Designing a nanobody against the UPF0237 protein FPFC_010630

The target is FPFC_010630, a UPF0237 family protein from Fructobacillus, or possibly one domain of it. The site considered here spans a helix face rich in small side chains and a neighbouring beta strand that leads into a loop.

Target sequence: MIKAVVTVVGQDQTGIVAGIATTLAKHGVNILDMSQTIMSETFTMSMLVALDAADSFDDIYAAVKEEGARLGVTVHVQRQEIFDTMAHI

Starting binder, a 117-residue nanobody: QLQLVESGGGLVQAGGSLRLSCTASGSFNVGGWFRQGPGKEREFVAVIDVKSGSTYYVDSVKGRFTISRDNAKNTLYLQMNSLKSEDTAVYYCAALPSGRGPSSMYWGKGTRVTVSS

Structure prediction before any mutation:
């Protein structure tokens, strides 16, 4: 399981959360958490998501960027690296 | 500070139905349901954009579960039909509060749903 952060930036409008969430689920991506900031008309959202396999990352990235374009927002997806060495805490 | 209280969980036979409710202490822009099965990560189930009414579901519950809301009561619902044993989980209500500025999703304490065969 690979964790990633989906970041959305654009004008505040209805349907952004639902549209991005729909696209993620079509690719088997689980949404773990989300946060948002709305300032004036600017919408920013971050979603923590989980992917089953790293080899689907490019397809998921392309799909959510395409959905972002349809919604008029900018989308980025960045993998979170999980470090296995707990001795460094 | 948004407070969320779930209710409606319980024991139900496979093929049965339950309706979950979640009452929020204030208004919210996005409402959702998540669940956590034994030994699993919390997973997304359904979300509703409160203003537009647009809904979205994870594929495994599509056609069986319906998310809805009553804006006057700040209440979120999840109607669960045709329940399966794999639906057994603690179900969490979640919401993004209305208003401007930074906000994070708020979570309820959860309500347990057990589906027996």
């Amino acid at each position: 399981m690979i964790k990633a952060v989906v970041t959305v930036v654009g004008q505040d409008q209805t349907g952004i959360v639902a549209g991005i969430a729909t696209t993620l689920a079509k690719h088997g991506v689980n949404i773990l958490d989300m946060s948002q900031t709305i300032m004036s008309e600017t919408f920013t959202m971050s979603m923590l998501v989980a992917l089953d396999a790293a080899d689907s990352f490019d397809d998921i990235y392309a799909a959510v960027k395409e959905e972002g374009a349809r919604l008029g927002v900018t989308v980025h997806v960045q993998r979170q690296e999980i470090f296995d060495t707990m001795a460094h805490i | 500070q948004l407070q969320l209280v779930e209710s409606g969980g319980g024991l139900v036979q496979a093929g049965g139905s339950l309706r979950l409710s979640c009452t929020a202490s204030g208004s919210f822009n996005v409402g959702g349901w998540f669940r956590q099965g034994p030994g699993k990560e919390r997973e997304f189930v359904a979300v509703i954009d409160v203003k537009s009414g647009s809904t979205y579901y994870v594929d495994s519950v599509k056609g069986r579960f319906t998310i809805s809301r009553d804006n006057a009561k700040n209440t979120l619902y999840l109607q669960m039909n045709s329940l399966k044993s794999e639906d057994t989980a603690v179900y969490y209500c979640a919401a993004l509060p209305s208003g401007r500025g930074p906000s994070s999703m708020y979570w309820g304490k959860g309500t347990r749903v057990t589906v027996s065969s």

Residues are numbered sequentially along each chain, not by an antibody scheme. All structures and binding outcomes here are computed predictions, not measurements. Each trial mutates the best binder so far, called the current lead, and its mutations carry forward only if the variant takes over that role.

The starting design has no reliable modelled pose, so its Ser52 and Tyr56 have no contacts to assign. How does predicted binding fare in the Ser52→Asn, Tyr56→Val variant? It improves, and this variant becomes the current lead. Asn52 rests against target Thr14, and Val56 against Ala18, Ala21 and Thr22 of the target helix. A compact side chain plausibly lets this flat helix face come close, though the trial does not separate the two mutations.

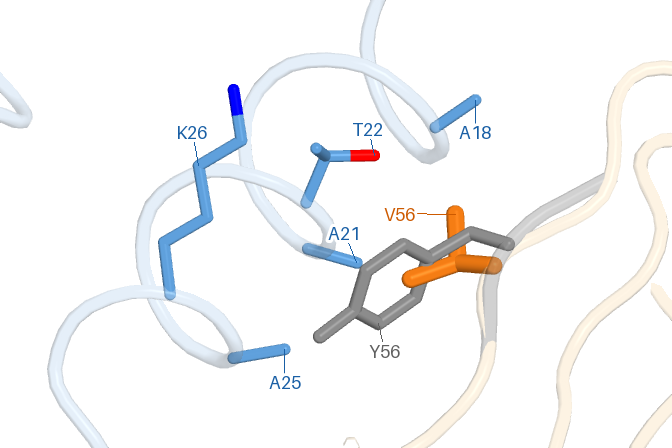
Tyr56→Val, with the old side chain gray, the new one orange, and target Ala18, Ala21, Thr22, Ala25 and Lys26 blue. Only one of the repeated predictions is pictured each time, with dashes for its possible hydrogen bonds; the text follows the consensus of the predictions, so the two can differ.

Binder Pro102 lies against target Thr37, while Met105 touches target Met34 and pairs with its backbone through hydrogen bonding. If Pro102→Asn and Met105→Gly were made, would binding suffer? Yes, it is predicted to suffer badly, with no dependable pose left. Losing proline's rigidity and methionine's nonpolar surface may leave the loop too flexible to settle along the strand.

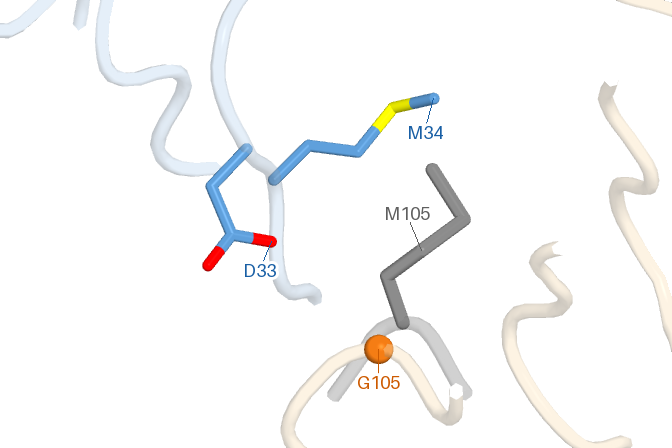
Met105→Gly beside target Asp33 and Met34.

Binder Asp49 hydrogen-bonds to the backbone of target Gly15, and Ser104 grazes target Met34 and Ser35. Assume Asp49→Tyr and Ser104→Met were introduced. Is binding predicted to drop? Yes, steeply, and the binder can no longer be placed with confidence. A lost hydrogen bond or crowding by either larger residue could be responsible.

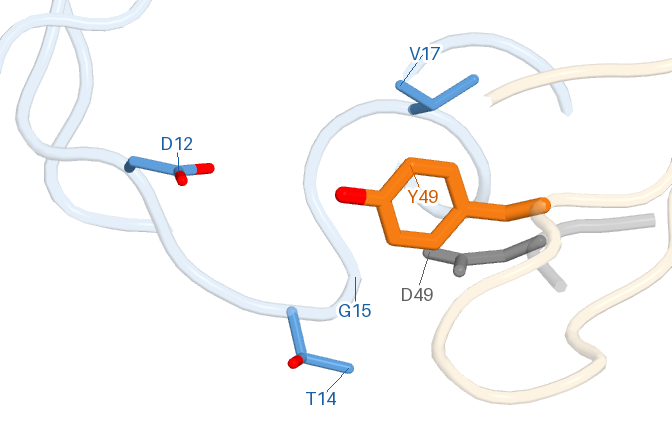
Asp49→Tyr near target Asp12, Thr14, Gly15 and Val17.

Binder Ser103 pairs backbone to backbone with target Gln36. Does Ser103→Arg strengthen binding? Yes, predicted binding is stronger, and Arg103 joins the current lead. The backbone bond persists, while binder Arg100 stops packing against target Ser40. These contacts do not explain the gain.

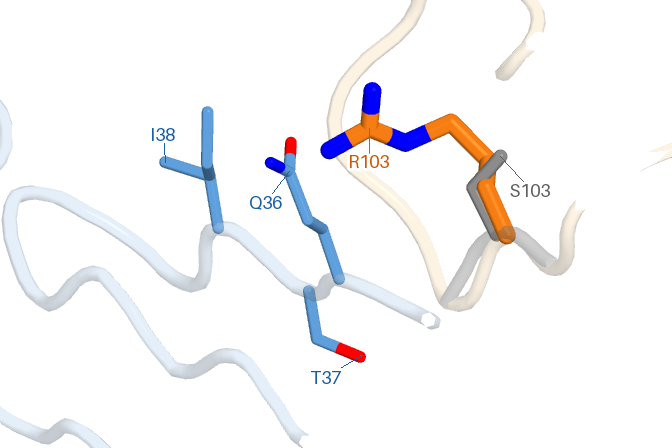
Ser103→Arg beside target Gln36, Thr37 and Ile38.

Binder Ser54 just brushes target Ala18, and Met105 holds target Met34 through packing and a backbone bond. What is the predicted effect of Ser54→Gln with Met105→Leu? Positive, and both enter the current lead. Gln54 sits against Ala18, and Leu105 keeps the Met34 contacts while adding target Asp33, although binder Leu96 loses touch with Met34. Closer packing at the helix, the strand or both probably helps.

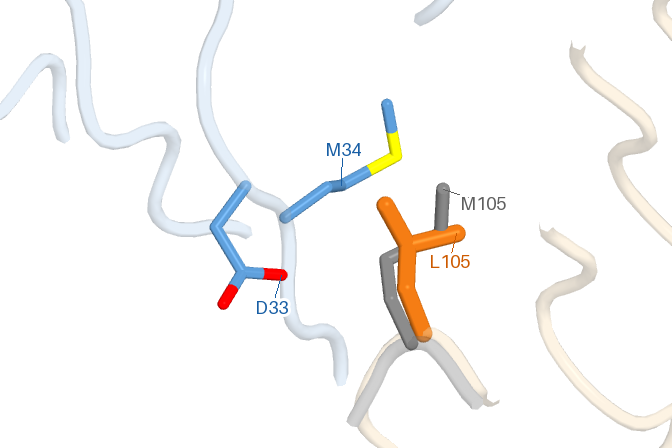
Met105→Leu beside target Asp33 and Met34.

Binder Val56 covers target Ala18, Ala21 and Thr22, and Leu96 touches target Gln36. Is predicted binding preserved in the Val56→Phe, Leu96→Trp variant? No, it is greatly reduced, and no reliable pose emerges. Either aromatic side chain may be too bulky for the space it inherits.

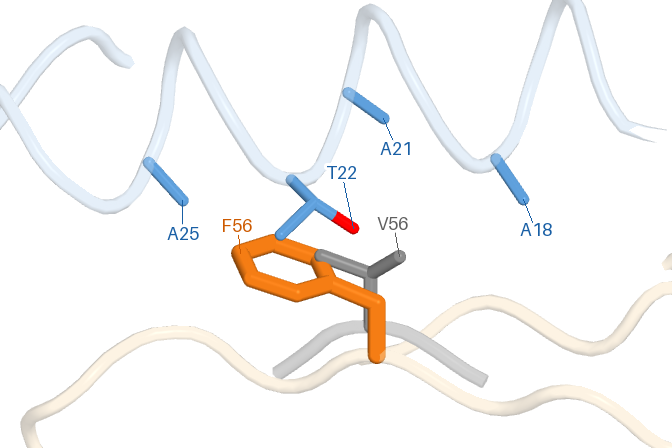
Val56→Phe with target Ala18, Ala21, Thr22 and Ala25.

Binder Arg100 lies along target Ile38, bonds through its backbone to target Thr37 and Ile38, and hydrogen-bonds to the backbone of target Ser40. If Arg100→Asp were made, would binding suffer? Yes, it is expected to weaken. Asp100 only grazes Ile38, and binder Pro102 leaves Thr37. Binder Gly101 gains a backbone bond to Ile38 and Leu96 regains target Met34, without making up the loss. A short acidic side chain probably cannot replace arginine's reach and hydrogen-bond donors.

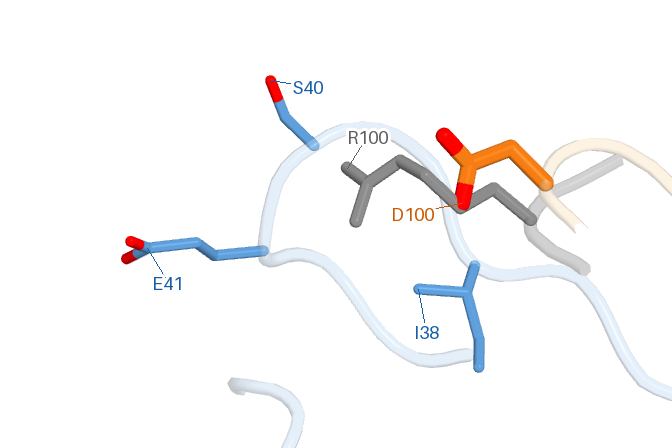
Arg100→Asp near target Ile38, Ser40 and Glu41.

Binder Arg103 pairs with the backbone of target Gln36, and Leu105 with that of target Met34 while packing against it and Asp33. Assume Arg103→Asn and Leu105→Asp were introduced. Is binding predicted to drop? Yes, sharply, and the pose becomes uncertain. Placing a carboxylate beside target Asp33 is likely unfavorable, and losing the arginine may add to the cost.

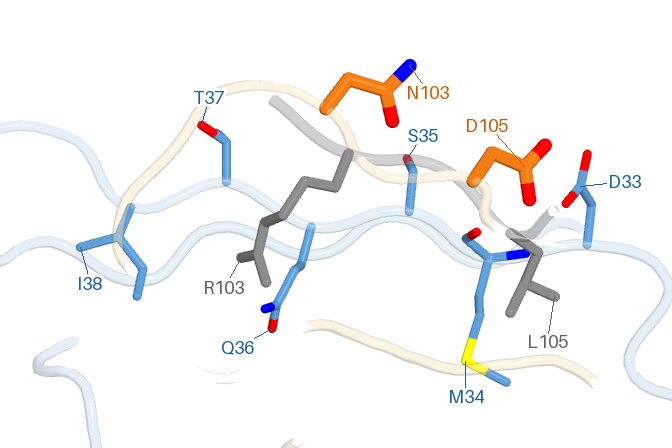
Leu105→Asp and Arg103→Asn along target Asp33 through Ile38.

Binder Asn52 now lightly touches target Thr14 and Gly15, while Val56 sits on the target helix. Do Asn52→Gln and Val56→Trp strengthen binding? No, modelled binding gets much weaker, with no trustworthy pose. This again suggests little room for a ring at position 56, although the longer glutamine could contribute.

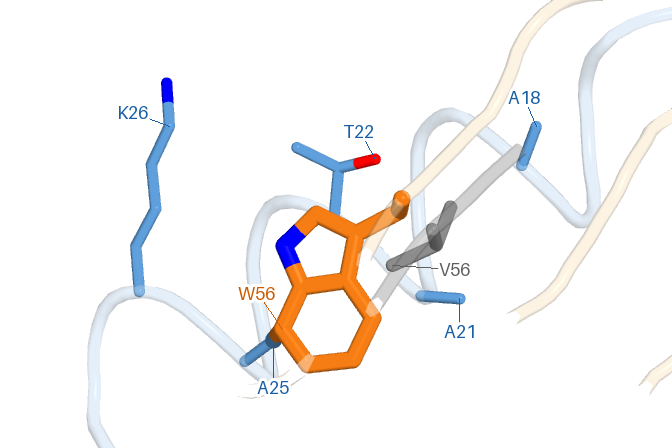
Val56→Trp with target Ala18, Ala21, Thr22, Ala25 and Lys26.

Binder Lys51 makes no lasting contact, whereas Leu105 engages target Asp33 and Met34. What is the predicted effect of Lys51→Gln with Leu105→Ser? Strongly negative, and the binder finds no settled placement. Loss of leucine's nonpolar bulk is the likelier cause, though an indirect role for Lys51 remains possible.

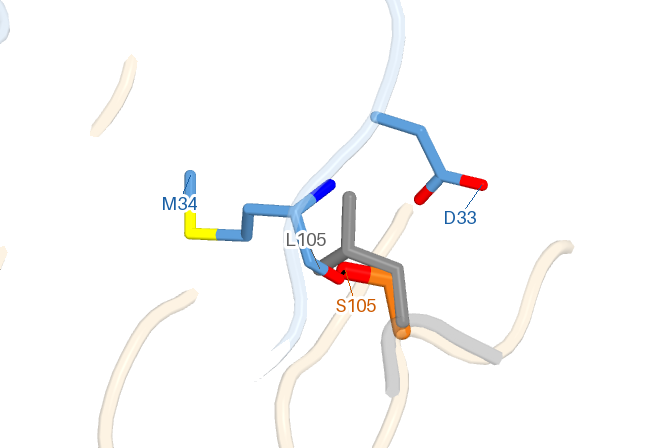
Leu105→Ser beside target Asp33 and Met34.

Binder Leu96 touches target Gln36, and Arg100 spans target Thr37, Ile38 and Ser40. Is predicted binding preserved in the Leu96→Ile, Arg100→Gly variant? No, it is much reduced. Ile96 contacts target Met34 and Gln36, and Ser104 packs against target Ser35, but Gly100 has no stable contact and Pro102 leaves Thr37. Release of this end of the binder loop seems to outweigh the added packing.

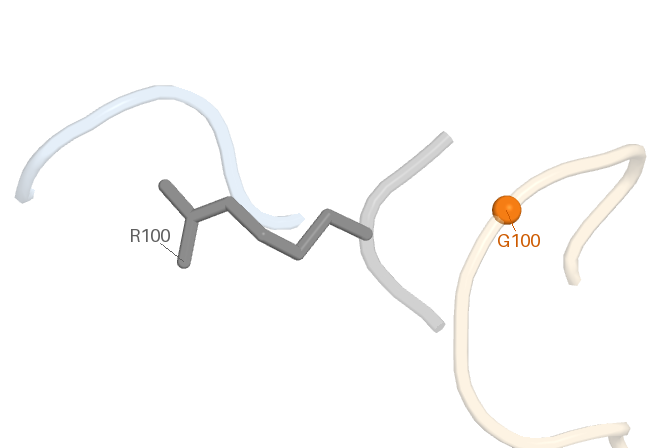
Arg100→Gly, with the old binder laid onto the new pose and no target residue near enough to draw.

Binder Gln54 rests on target Ala18, and Arg100 holds the end of the target strand and Ser40 beyond it. If Gln54→Val and Arg100→Met were made, would binding suffer? Yes, the predicted loss is large. Val54 still meets Ala18, but Met100 only skims target Ile38 and Ser40. As with Asp100, binder Pro102 loses its contact while Gly101 bonds to target Ile38 and Leu96 reaches target Met34. Methionine is long but lacks arginine's charged, hydrogen-bonding tip, so length alone may not suffice.

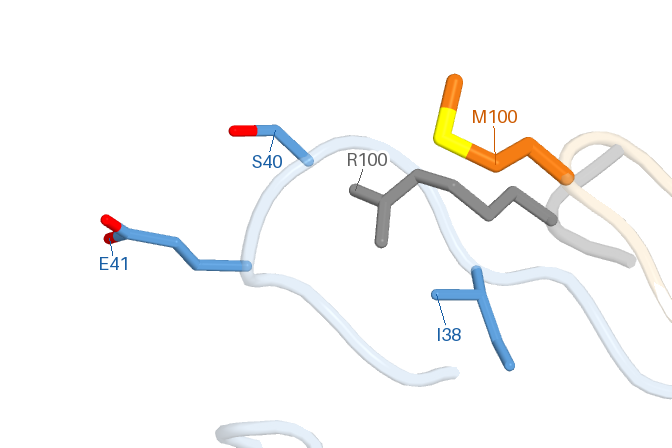
Arg100→Met near target Ile38, Ser40 and Glu41.

Binder Asn29 has no consistent contact, and Val30 touches target Val17. Do Asn29→Asp and Val30→Gln strengthen binding? Yes, computed binding improves, and the current lead takes both. Gln30 keeps the Val17 contact and hydrogen-bonds to target Gln36, which also gains a bond from the side chain of binder Arg103. This polar network probably explains the gain, although Asp29, still without a steady contact, could act indirectly.

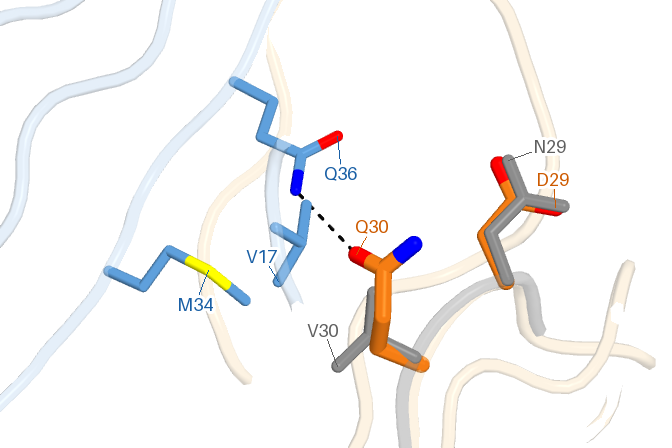
Val30→Gln and Asn29→Asp with target Val17, Met34 and Gln36.

Binder Gln30 and Arg103 both bond to target Gln36, and Gln30 also touches target Val17. What is the predicted effect of the reversions Gln30→Val and Arg103→Ser? Strongly negative. The Val17 packing and the backbone pairing with Gln36 survive, but the side-chain bonds vanish, as does the bond from binder Arg100 to target Thr37. The network around Gln36 may therefore help position the wider loop.

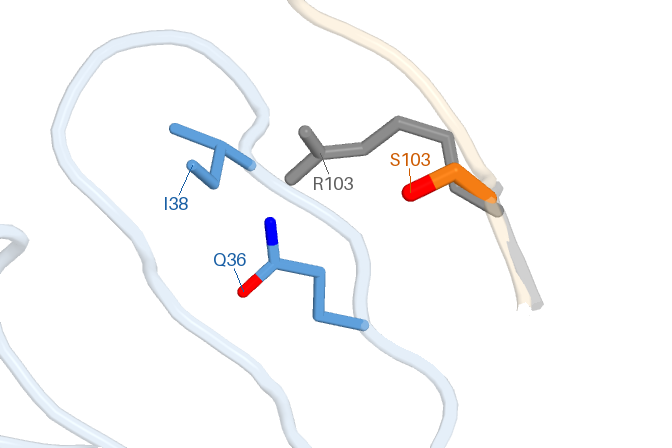
Arg103→Ser beside target Gln36 and Ile38.

Binder Val56 meets target Ala18, Ala21 and Thr22, and Arg103 bonds to target Gln36. Is predicted binding preserved in the Val56→Tyr, Arg103→Ser variant? No, it falls a long way, leaving no credible pose. The preceding variant keeps a pose despite carrying Ser103, which points toward tyrosine's bulk as an added problem.

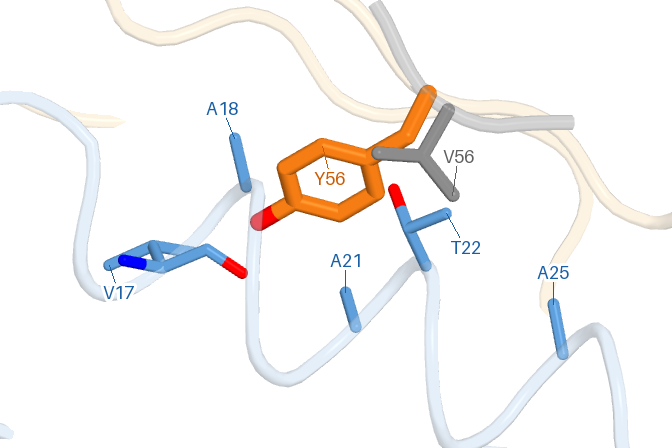
Val56→Tyr with target Val17, Ala18, Ala21, Thr22 and Ala25.

Binder Arg100 engages target Thr37, Ile38 and Ser40, while Ser104 brushes target Met34 and Ser35. If Arg100→Asn and Ser104→Tyr were made, would binding suffer? Yes, it is predicted to suffer greatly. Tyr104 lies against Ser35, but Asn100 retains only the backbone bond with Ile38. Asparagine is probably too short to stand in for arginine, though the tyrosine may carry its own cost.

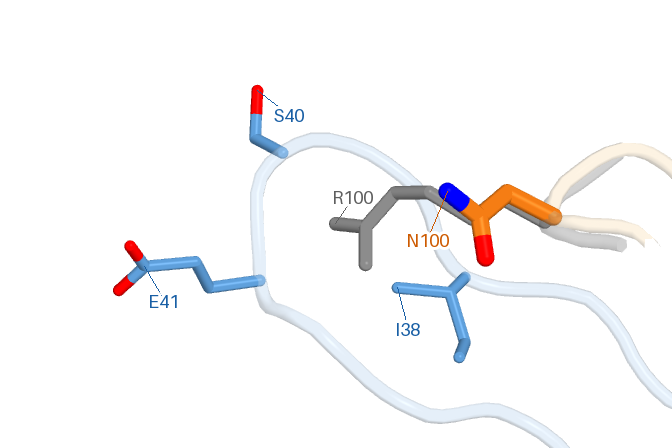
Arg100→Asn near target Ile38, Ser40 and Glu41.

Binder Arg103 bonds to target Gln36 through both backbone and side chain. Assume Arg103→Thr were introduced. Is binding predicted to drop? Yes, it is. Thr103 keeps only the backbone bond, and binder Gln30 also loses its bond to Gln36, while Ser104 gains packing against target Ser35. This single mutation suggests that arginine's long side chain helps organize the polar network.

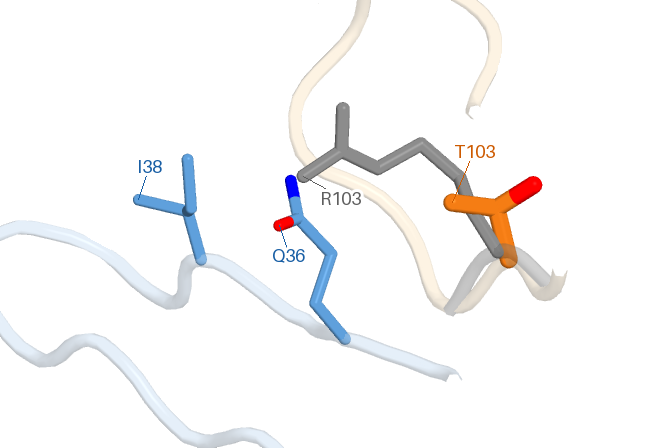
Arg103→Thr beside target Gln36 and Ile38.

Binder Asn52 skims target Thr14 and Gly15, and Leu105 sits against target Asp33 and Met34. Do Asn52→Ser and Leu105→Asn strengthen binding? No, predicted binding gets far weaker. Ser52 still grazes Thr14, while Asn105 hydrogen-bonds to Asp33 but gives up the packing and the backbone bond with Met34. A polar contact seems a poor trade for leucine's fit, though the mutations are not tested apart.

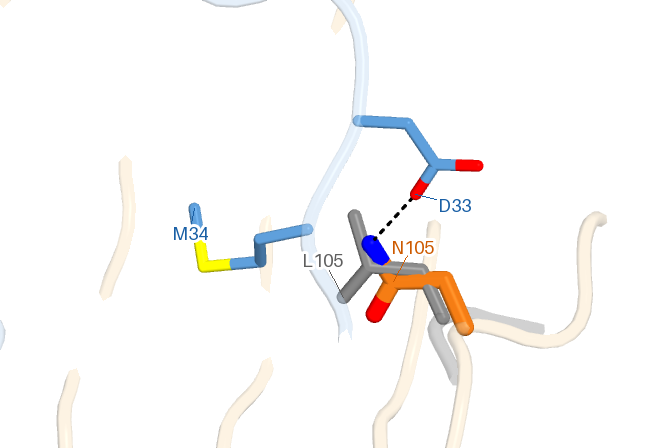
Leu105→Asn beside target Asp33 and Met34.

Binder Gln30 bridges target Val17 and Gln36, and Val56 rests on the target helix. What is the predicted effect of Gln30→Tyr with Val56→Tyr? Strongly negative, with no well-defined pose. Every trial that puts an aromatic residue at position 56 ends this way, consistent with crowding, although each includes a second mutation and here the Gln36 network may also be disrupted.

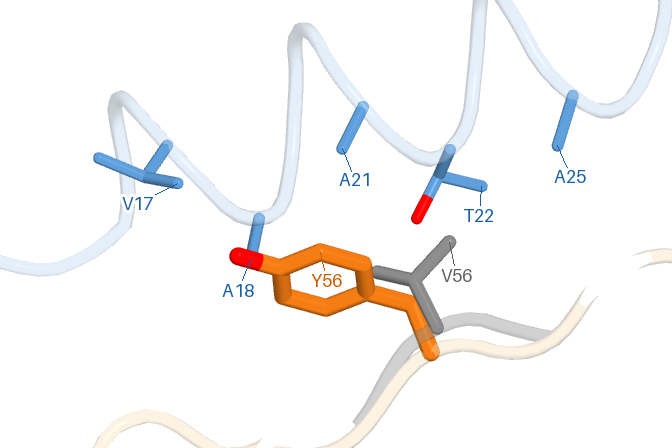
Val56→Tyr near target Val17, Ala18, Ala21, Thr22 and Ala25.

The best design overall is the current lead, carrying Asn29→Asp, Val30→Gln, Ser52→Asn, Ser54→Gln, Tyr56→Val, Ser103→Arg and Met105→Leu. It is predicted to bind far better than the starting design, with a confidently modelled interface.

Final sequence: QLQLVESGGGLVQAGGSLRLSCTASGSFDQGGWFRQGPGKEREFVAVIDVKNGQTVYVDSVKGRFTISRDNAKNTLYLQMNSLKSEDTAVYYCAALPSGRGPRSLYWGKGTRVTVSS

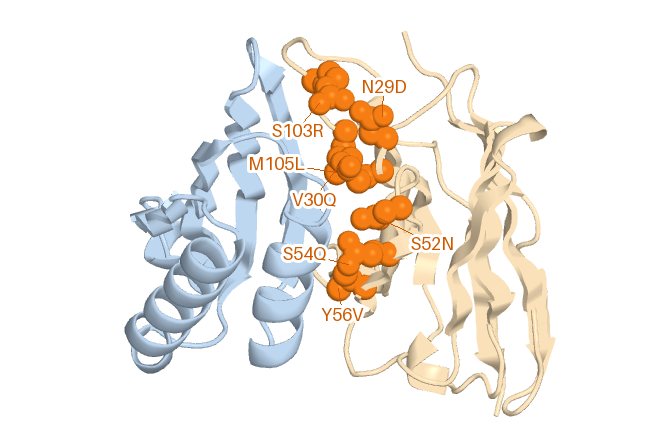
The final complex, with the target pale blue, the binder pale orange and side chains that differ from the start as orange spheres.

Along the target strand, the predictions favor a binder loop that pairs backbone to backbone through positions 100, 103 and 105, with suitable side chains supporting that pairing. They prefer arginine at 100 to lie along target Ile38 and reach Ser40, arginine at 103 with glutamine at 30 to hydrogen-bond to target Gln36, and a nonpolar residue such as leucine at 105 against target Asp33 and Met34. Binder Leu96 and Pro102 add packing along the strand. Binder Arg42 and Phe44 contact target Asn30 through Leu32, but are untested by mutation.

On the target helix, the predictions favor compact valine at binder position 56 over Ala18, Ala21 and Thr22, with binder Gln54 alongside. They argue against aromatic rings at 56, glycine or small polar residues at 105, and shorter replacements for either arginine. Single mutations support the arginines at 100 and 103, while the other preferences are inferred from paired changes.